Student: The binder covers a helix and the neighbouring strand surface of translation initiation factor IF-3 from Planctomycetota.

The target sequence is: MSKQGLRINGRIRANMVRLIDESNNQVGIVNTYDALAKAREVDLDLVEVSPTSDPPVCRIMDYGKWLYQQKRKIRESHKKHQHHSAVLKEIRLRPETDKHDLDIKLNHAREFLQKGHKVQFTIIFRGRQMLHKDFGYRMMEQIVESLQDSAKVEQSGKMAGKRMALVVVPK

The starting minibinder, 68 residues long, is: STLPELEDLARVLRRLMRLNRQQLARYIAGGDSPENLEIRYSIRESMGDLQEILGKTEAEMARIRAAQ

Computed backbone of the complex, before any changes:
Amino acid sequence: MSKQGLRINGRIRANMVRLIDESNNQVGIVNTYDALAKAREVDLDLVEVSPTSDPPVCRIMDYGKWLYQQKRKIRESHKKHQHHSAVLKEIRLRPETDKHDLDIKLNHAREFLQKGHKVQFTIIFRGRQMLHKDFGYRMMEQIVESLQDSAKVEQSGKMAGKRMALVVVPK
Amino acid sequence: STLPELEDLARVLRRLMRLNRQQLARYIAGGDSPENLEIRYSIRESMGDLQEILGKTEAEMARIRAAQ
Repeated sequence: MSKQGLRINGRIRANMVRLIDESNNQVGIVNTYDALAKAREVDLDLVEVSPTSDPPVCRIMDYGKWLYQQKRKIRESHKKHQHHSAVLKEIRLRPETDKHDLDIKLNHAREFLQKGHKVQFTIIFRGRQMLHKDFGYRMMEQIVESLQDSAKVEQSGKMAGKRMALVVVPK
Repeated sequence: STLPELEDLARVLRRLMRLNRQQLARYIAGGDSPENLEIRYSIRESMGDLQEILGKTEAEMARIRAAQ
């Protein structure tokens, strides 16, 4: 095992697998090539969820979605018990954060980026501010413009509840 | 919102969409590592949110233009 995490797709070494499809139906024992083909038909991943079984058990699923959701749960738990994370630096904003306050936060972001950290800008909407999502998108553009010399965008414009996110990484 | 305001918002949304598309292409080319799959999912979610707002913005612009 080179890293934590499950073997997926082309990394699966077994010749035969016990396959569970995307609808949670047990297909039975199939060769790995056919299991891969079935996953591709539905644009999902073949994930070796039980490598120690004989044959190994594989499931067809969106593995990236599963990892994203599992990491969100871990981060939420750590916030309750730990006040700091060294992996991702979060900068919180309001849609109507003024220019002076934004410039201060942009300087903090530049410092984090120079240290090699990822930076997430989270714009938090409250009450009627949800009617003005356009302010959030315009602020994201301002941030991208201001940081284009030191960062590249990993993703922009994600909404989760009343939060809008932009993630940047060091160039 | 006025037609110029909507046109400017559409420009902003299209720019953010282009940035997401560029990053998605890079992560697709980078293979199927768990980290890449997770990030690709996050980018696709962002693109979905942007597309929804862009579609509504363009529809409103079309309604205003048809009324003139």

How should I read the comparisons?

Tutor: Every structure and every effect on binding here is computed rather than measured. Each candidate is compared with the parent sequence, the best design so far.

Student: What does R11F/L16F do in the binder's first helix?

Tutor: Predicted affinity decreases. Aromatic rings replace a charged and an aliphatic side chain, but neither design has a reliably modelled placement, so contacts cannot explain the loss.

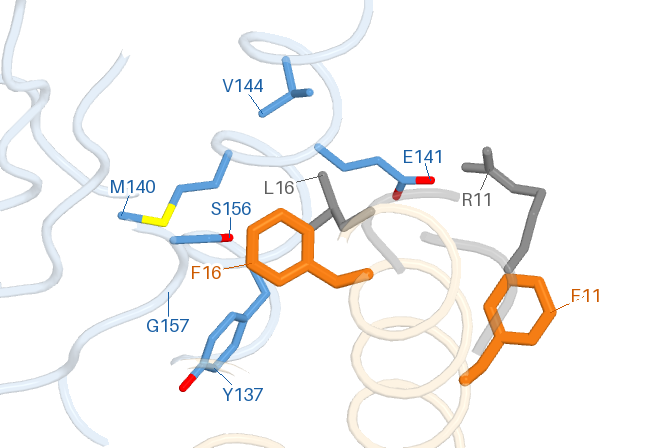
R11F/L16F near target Y137, M140 and E141, with old side chains gray, new ones orange and target residues blue. The close-ups each come from a single predicted structure, whose polar contacts are dashed; the text goes by what most predictions agree on, which may be fewer bonds.

Student: And S46A/I53P, in the second helix?

Tutor: A large predicted gain, making this the parent sequence. The binder now takes a defined position, with A46 against target Q155 and K158, and P53 against target Y137. Alanine favors helices while proline can bend them, so either substitution might improve the fit.

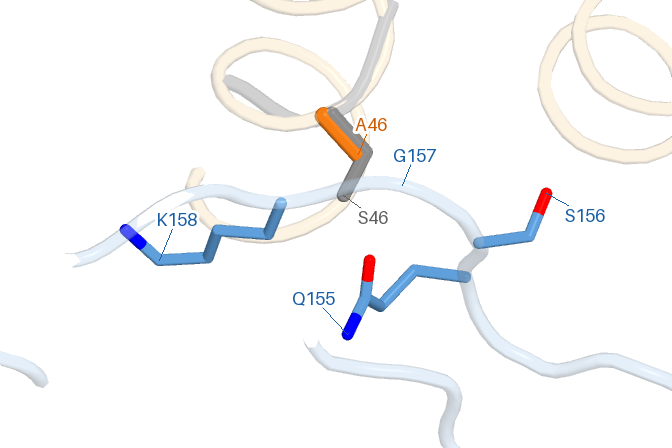
S46A beside target Q155 and K158.

Student: What about L37F, in the same helix?

Tutor: It is predicted to be tolerated, without benefit, so L37 stays. Leucine lies against target D45 and Y63. The larger ring also reaches target I8, but binder D32 loses its hydrogen bond to target N9.

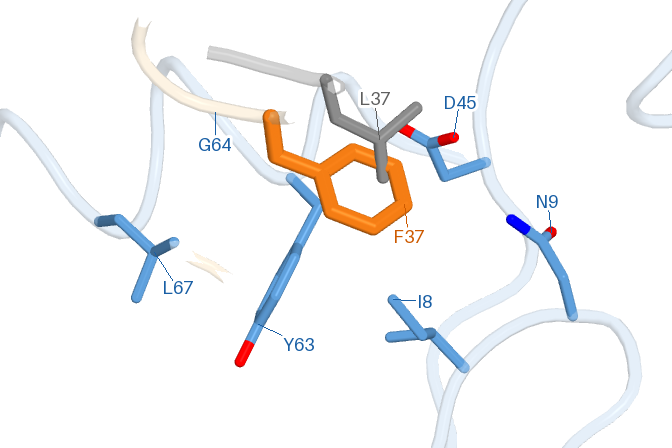
L37F with target I8, D45 and Y63.

Student: How does L9D/R11Y fare in the first helix?

Tutor: Predicted affinity decreases sharply, and the binder's placement becomes uncertain. In the parent sequence, L9 rests on target D134 and R11 forms a salt bridge with target E141. Adding an acid and removing a positive charge probably suits this acidic patch poorly.

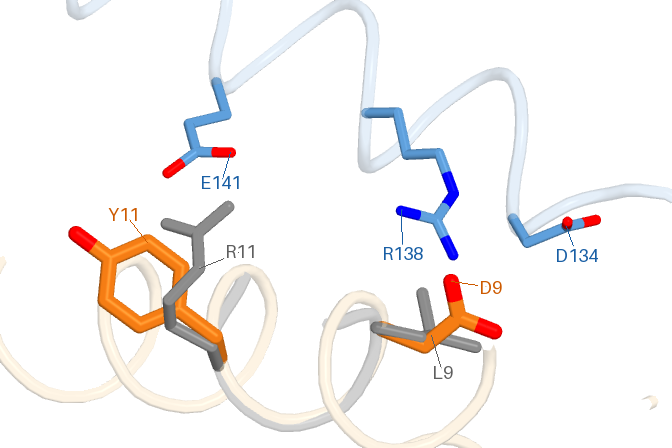
L9D/R11Y overlaid on the parent's pose, near target D134, R138 and E141.

Student: Y41K, in the second helix?

Tutor: It is expected to enhance affinity and is carried forward. Tyrosine touches target G64, K65 and Y68, whereas lysine has no lasting partner, so the contacts leave the gain unexplained.

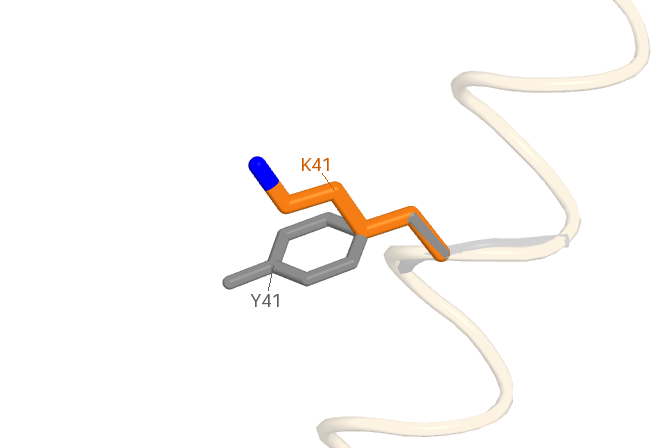
Y41K, with no target residue near enough to draw.

Student: What comes of S1M/V12I/I39S?

Tutor: Predicted affinity increases, and all three join the parent sequence. In the terminal loop, M1 reaches target D134, where serine had no steady contact. In the first helix, I12 adds target R138 to valine's contacts with Y137 and E141. In the second, S39 replaces packing against target E154 with a hydrogen bond, plausibly a better match for a carboxylate. No single substitution can take the credit.

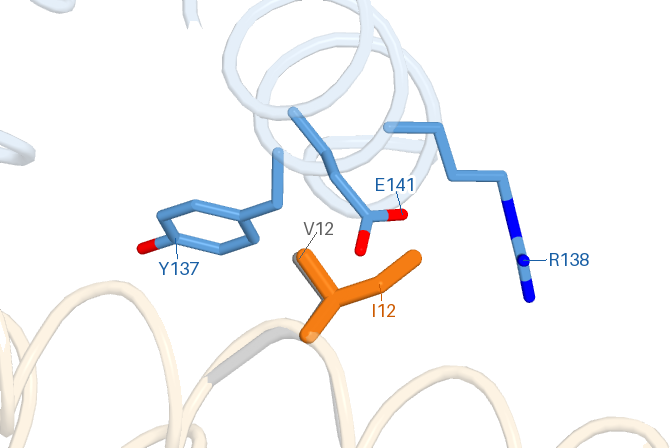
V12I among target Y137, R138 and E141.

Student: And I12N/R15M/A46G, across both helices?

Tutor: A large predicted loss, with no dependable binding arrangement. Asparagine puts a polar group at I12's packing site, methionine cannot make R15's salt bridges to target E141 and E145, and glycine removes the methyl facing target Q155 and K158. Any of these could contribute.

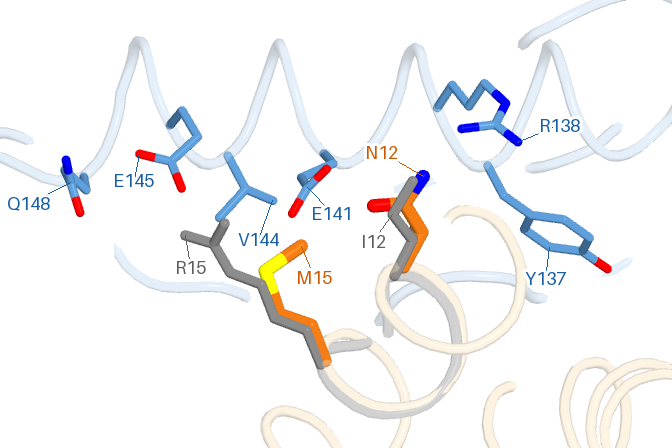
I12N/R15M overlaid on the parent's pose, near target Y137, E141 and E145.

Student: What about Y27K/I43R, one in each helix?

Tutor: The pair is expected to reduce affinity greatly. Y27 lies against target E154 and hydrogen-bonds to it, while K27 only grazes it. R43 gains a bond to that residue's backbone, where isoleucine made little contact, but binder S39 loses its bond. Added positive charge apparently cannot replace this polar network.

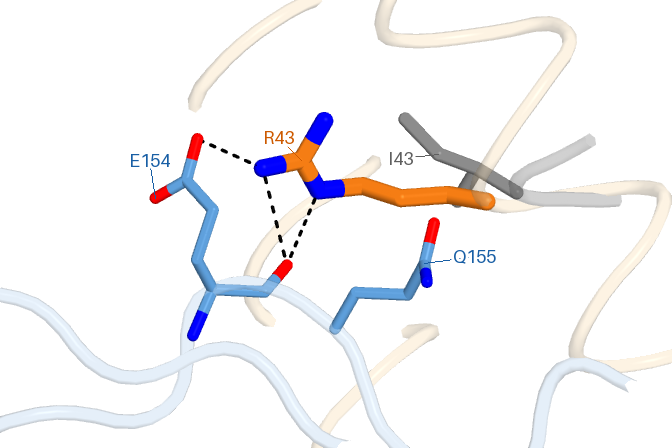
I43R beside target E154 and Q155.

Student: What does A46I do alone?

Tutor: It is predicted to be severely damaging. Isoleucine adds target G157 to alanine's contacts, but binder L16 loses packing against target M140 and S156, and binder L19 against target V153. The extra bulk probably props the first helix away from the surface.

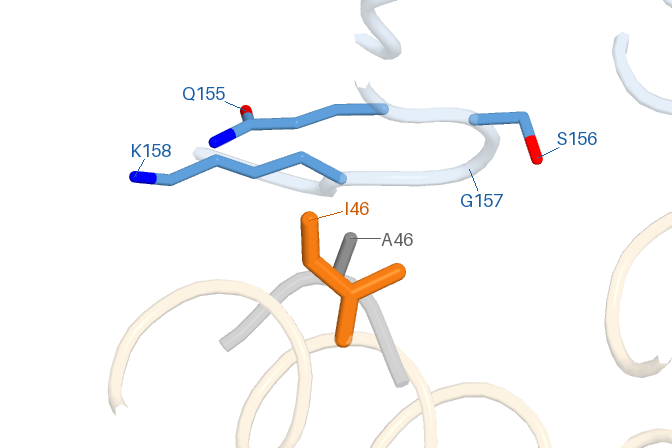
A46I with target Q155, G157 and K158.

Student: And M1N, in the terminal loop?

Tutor: Predicted affinity is essentially unchanged, and M1 stays. Asparagine gives up the contact with target D134, which suggests that contact matters little.

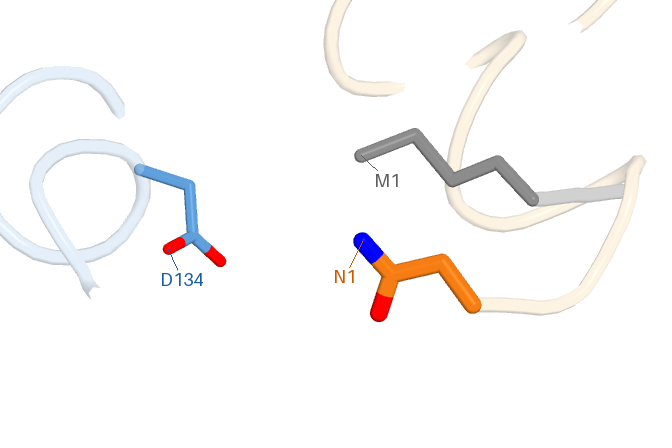
M1N near target D134.

Student: How about D8E/L19F/L50V, spanning both helices?

Tutor: Predicted affinity decreases steeply. E8 keeps the salt bridge to target R138, and F19 still meets target V144 and V153, but V50 loses leucine's reach to target Y137. The binder shifts, and its R11 no longer pairs with target E141. A bulkier residue at 19 and a shorter one at 50 may together upset the fit.

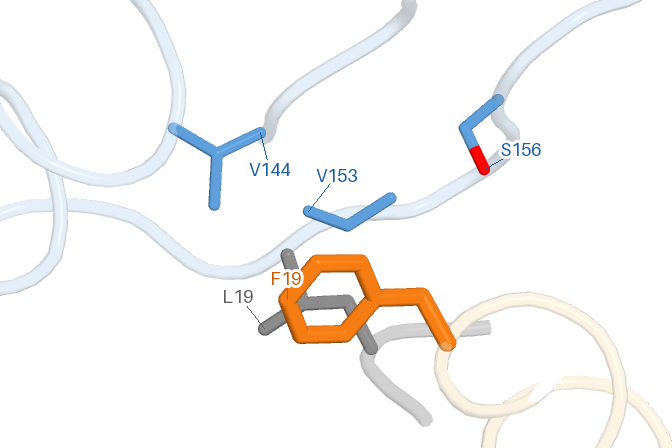
L19F beside target V144 and V153.

Student: And N20D/P53E, again one per helix?

Tutor: The predicted loss is large. D20 retains asparagine's hydrogen bonds to target S156, and E53, like proline, touches target Y137. However, binder Q23 and S39 lose their bonds to target E154. The new charges may be costly to bury, or removing proline may reshape the helix.

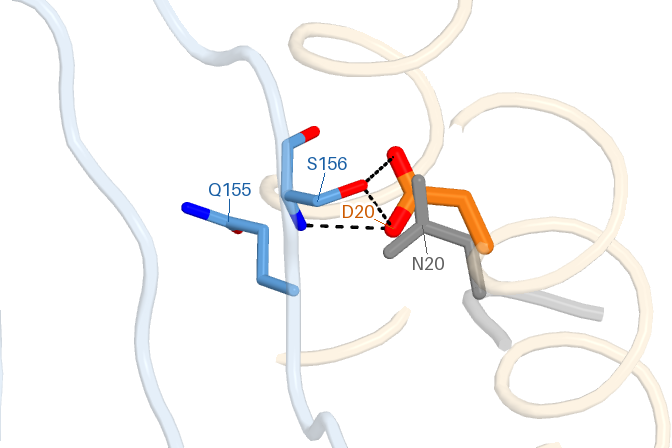
N20D with target Q155 and S156.

Student: What happens with D8S/S42T?

Tutor: This candidate is predicted to be tolerated but no better, so the parent sequence stands. In the first helix, S8 trades the salt bridge with target R138 for a hydrogen bond, which seems sufficient. In the second, either residue at 42 only brushes target Q155 and K158.

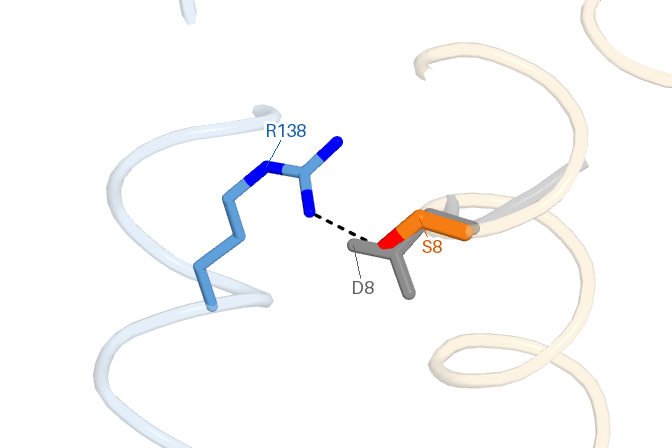
D8S beside target R138.

Student: What about reverting with I12V?

Tutor: There is no appreciable predicted change, and I12 remains. Valine drops target R138 but keeps Y137 and E141, so the extra carbon seems dispensable and is unlikely to explain the earlier combined gain alone.

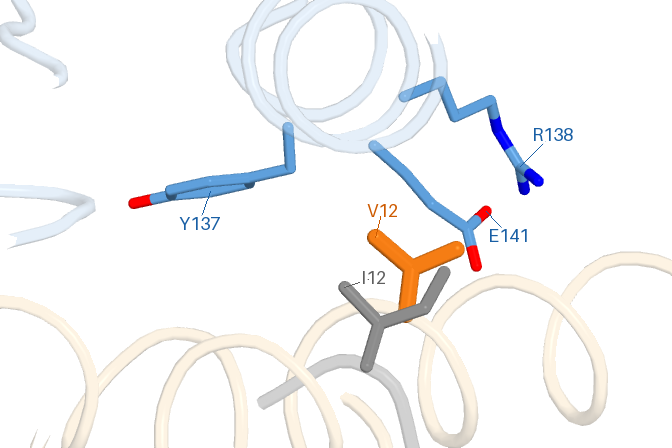
I12V among target Y137, R138 and E141.

Student: And R11Y/L16E/Q23D, along the first helix?

Tutor: It is expected to reduce affinity drastically, and the binder no longer has a clear placement. The parent's R11 pairs with target E141, its L16 nestles against target Y137, M140 and S156, and its Q23 hydrogen-bonds to target E154. The substitutions plausibly remove a salt bridge, bury a charge and set one acid against another.

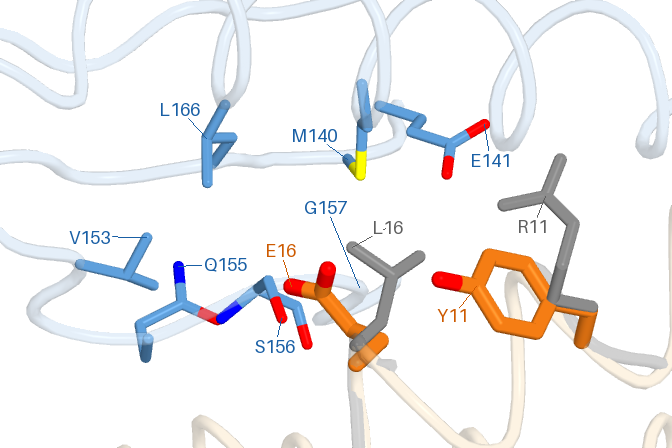
R11Y/L16E overlaid on the parent's pose, near target M140, E141 and S156.

Student: What does L13F do in that helix?

Tutor: It is predicted to be damaging. Both side chains touch target Y137, but with phenylalanine, binder L9 and L16 lose their contacts with that tyrosine. The larger ring probably crowds out its neighbours.

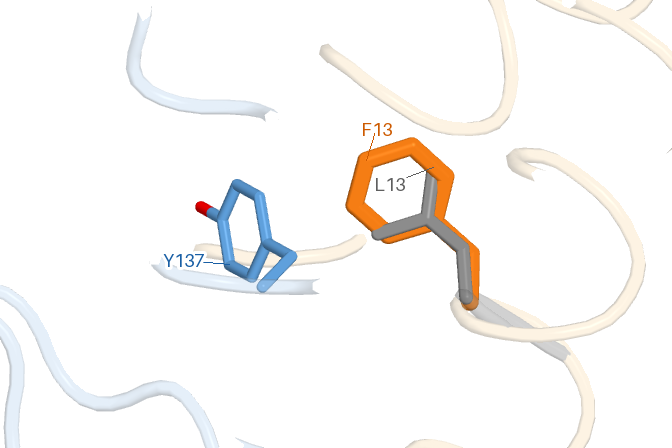
L13F beside target Y137.

Student: Which design is best overall?

Tutor: The one carrying S1M/V12I/I39S/Y41K/S46A/I53P, with a large predicted gain over the start and a confidently modelled interface.

Its sequence is: MTLPELEDLARILRRLMRLNRQQLARYIAGGDSPENLESRKSIREAMGDLQEPLGKTEAEMARIRAAQ

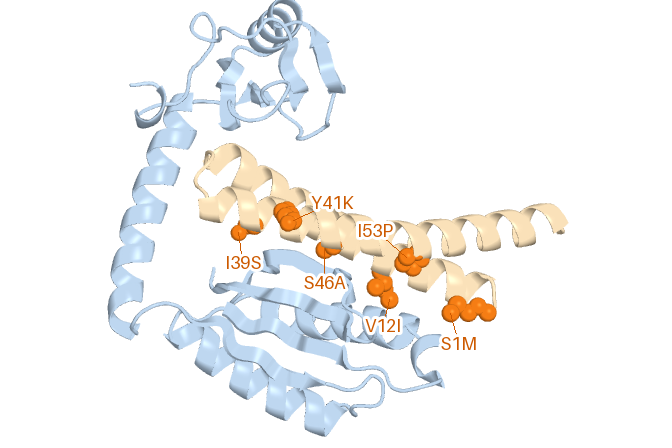
The final complex, with the target pale blue, the binder pale orange and side chains that differ from the start as orange spheres.

Student: So what does this target want from a binder?

Tutor: The predictions favor closely fitted aliphatic side chains. Binder L9, L13, L16, L50, P53 and isoleucine or valine at 12 surround target Y137, while binder L19 meets target V144 and V153. Binder position 46 is best kept as a small alanine against the strand.

Around that core, they favor complementary polar groups: binder R11 and R15 facing the acidic patch of target E141 and E145, binder N20 bonding to target S156, and binder Q23, Y27 and S39 bonding to target E154. Binder positions 1, 8, 37 and 42 appear more forgiving.

They disfavor extra bulk at binder positions 13 and 46. Acids at 9, 16, 20, 23 or 53 and removal of either arginine also look risky, though that evidence comes only from combined substitutions.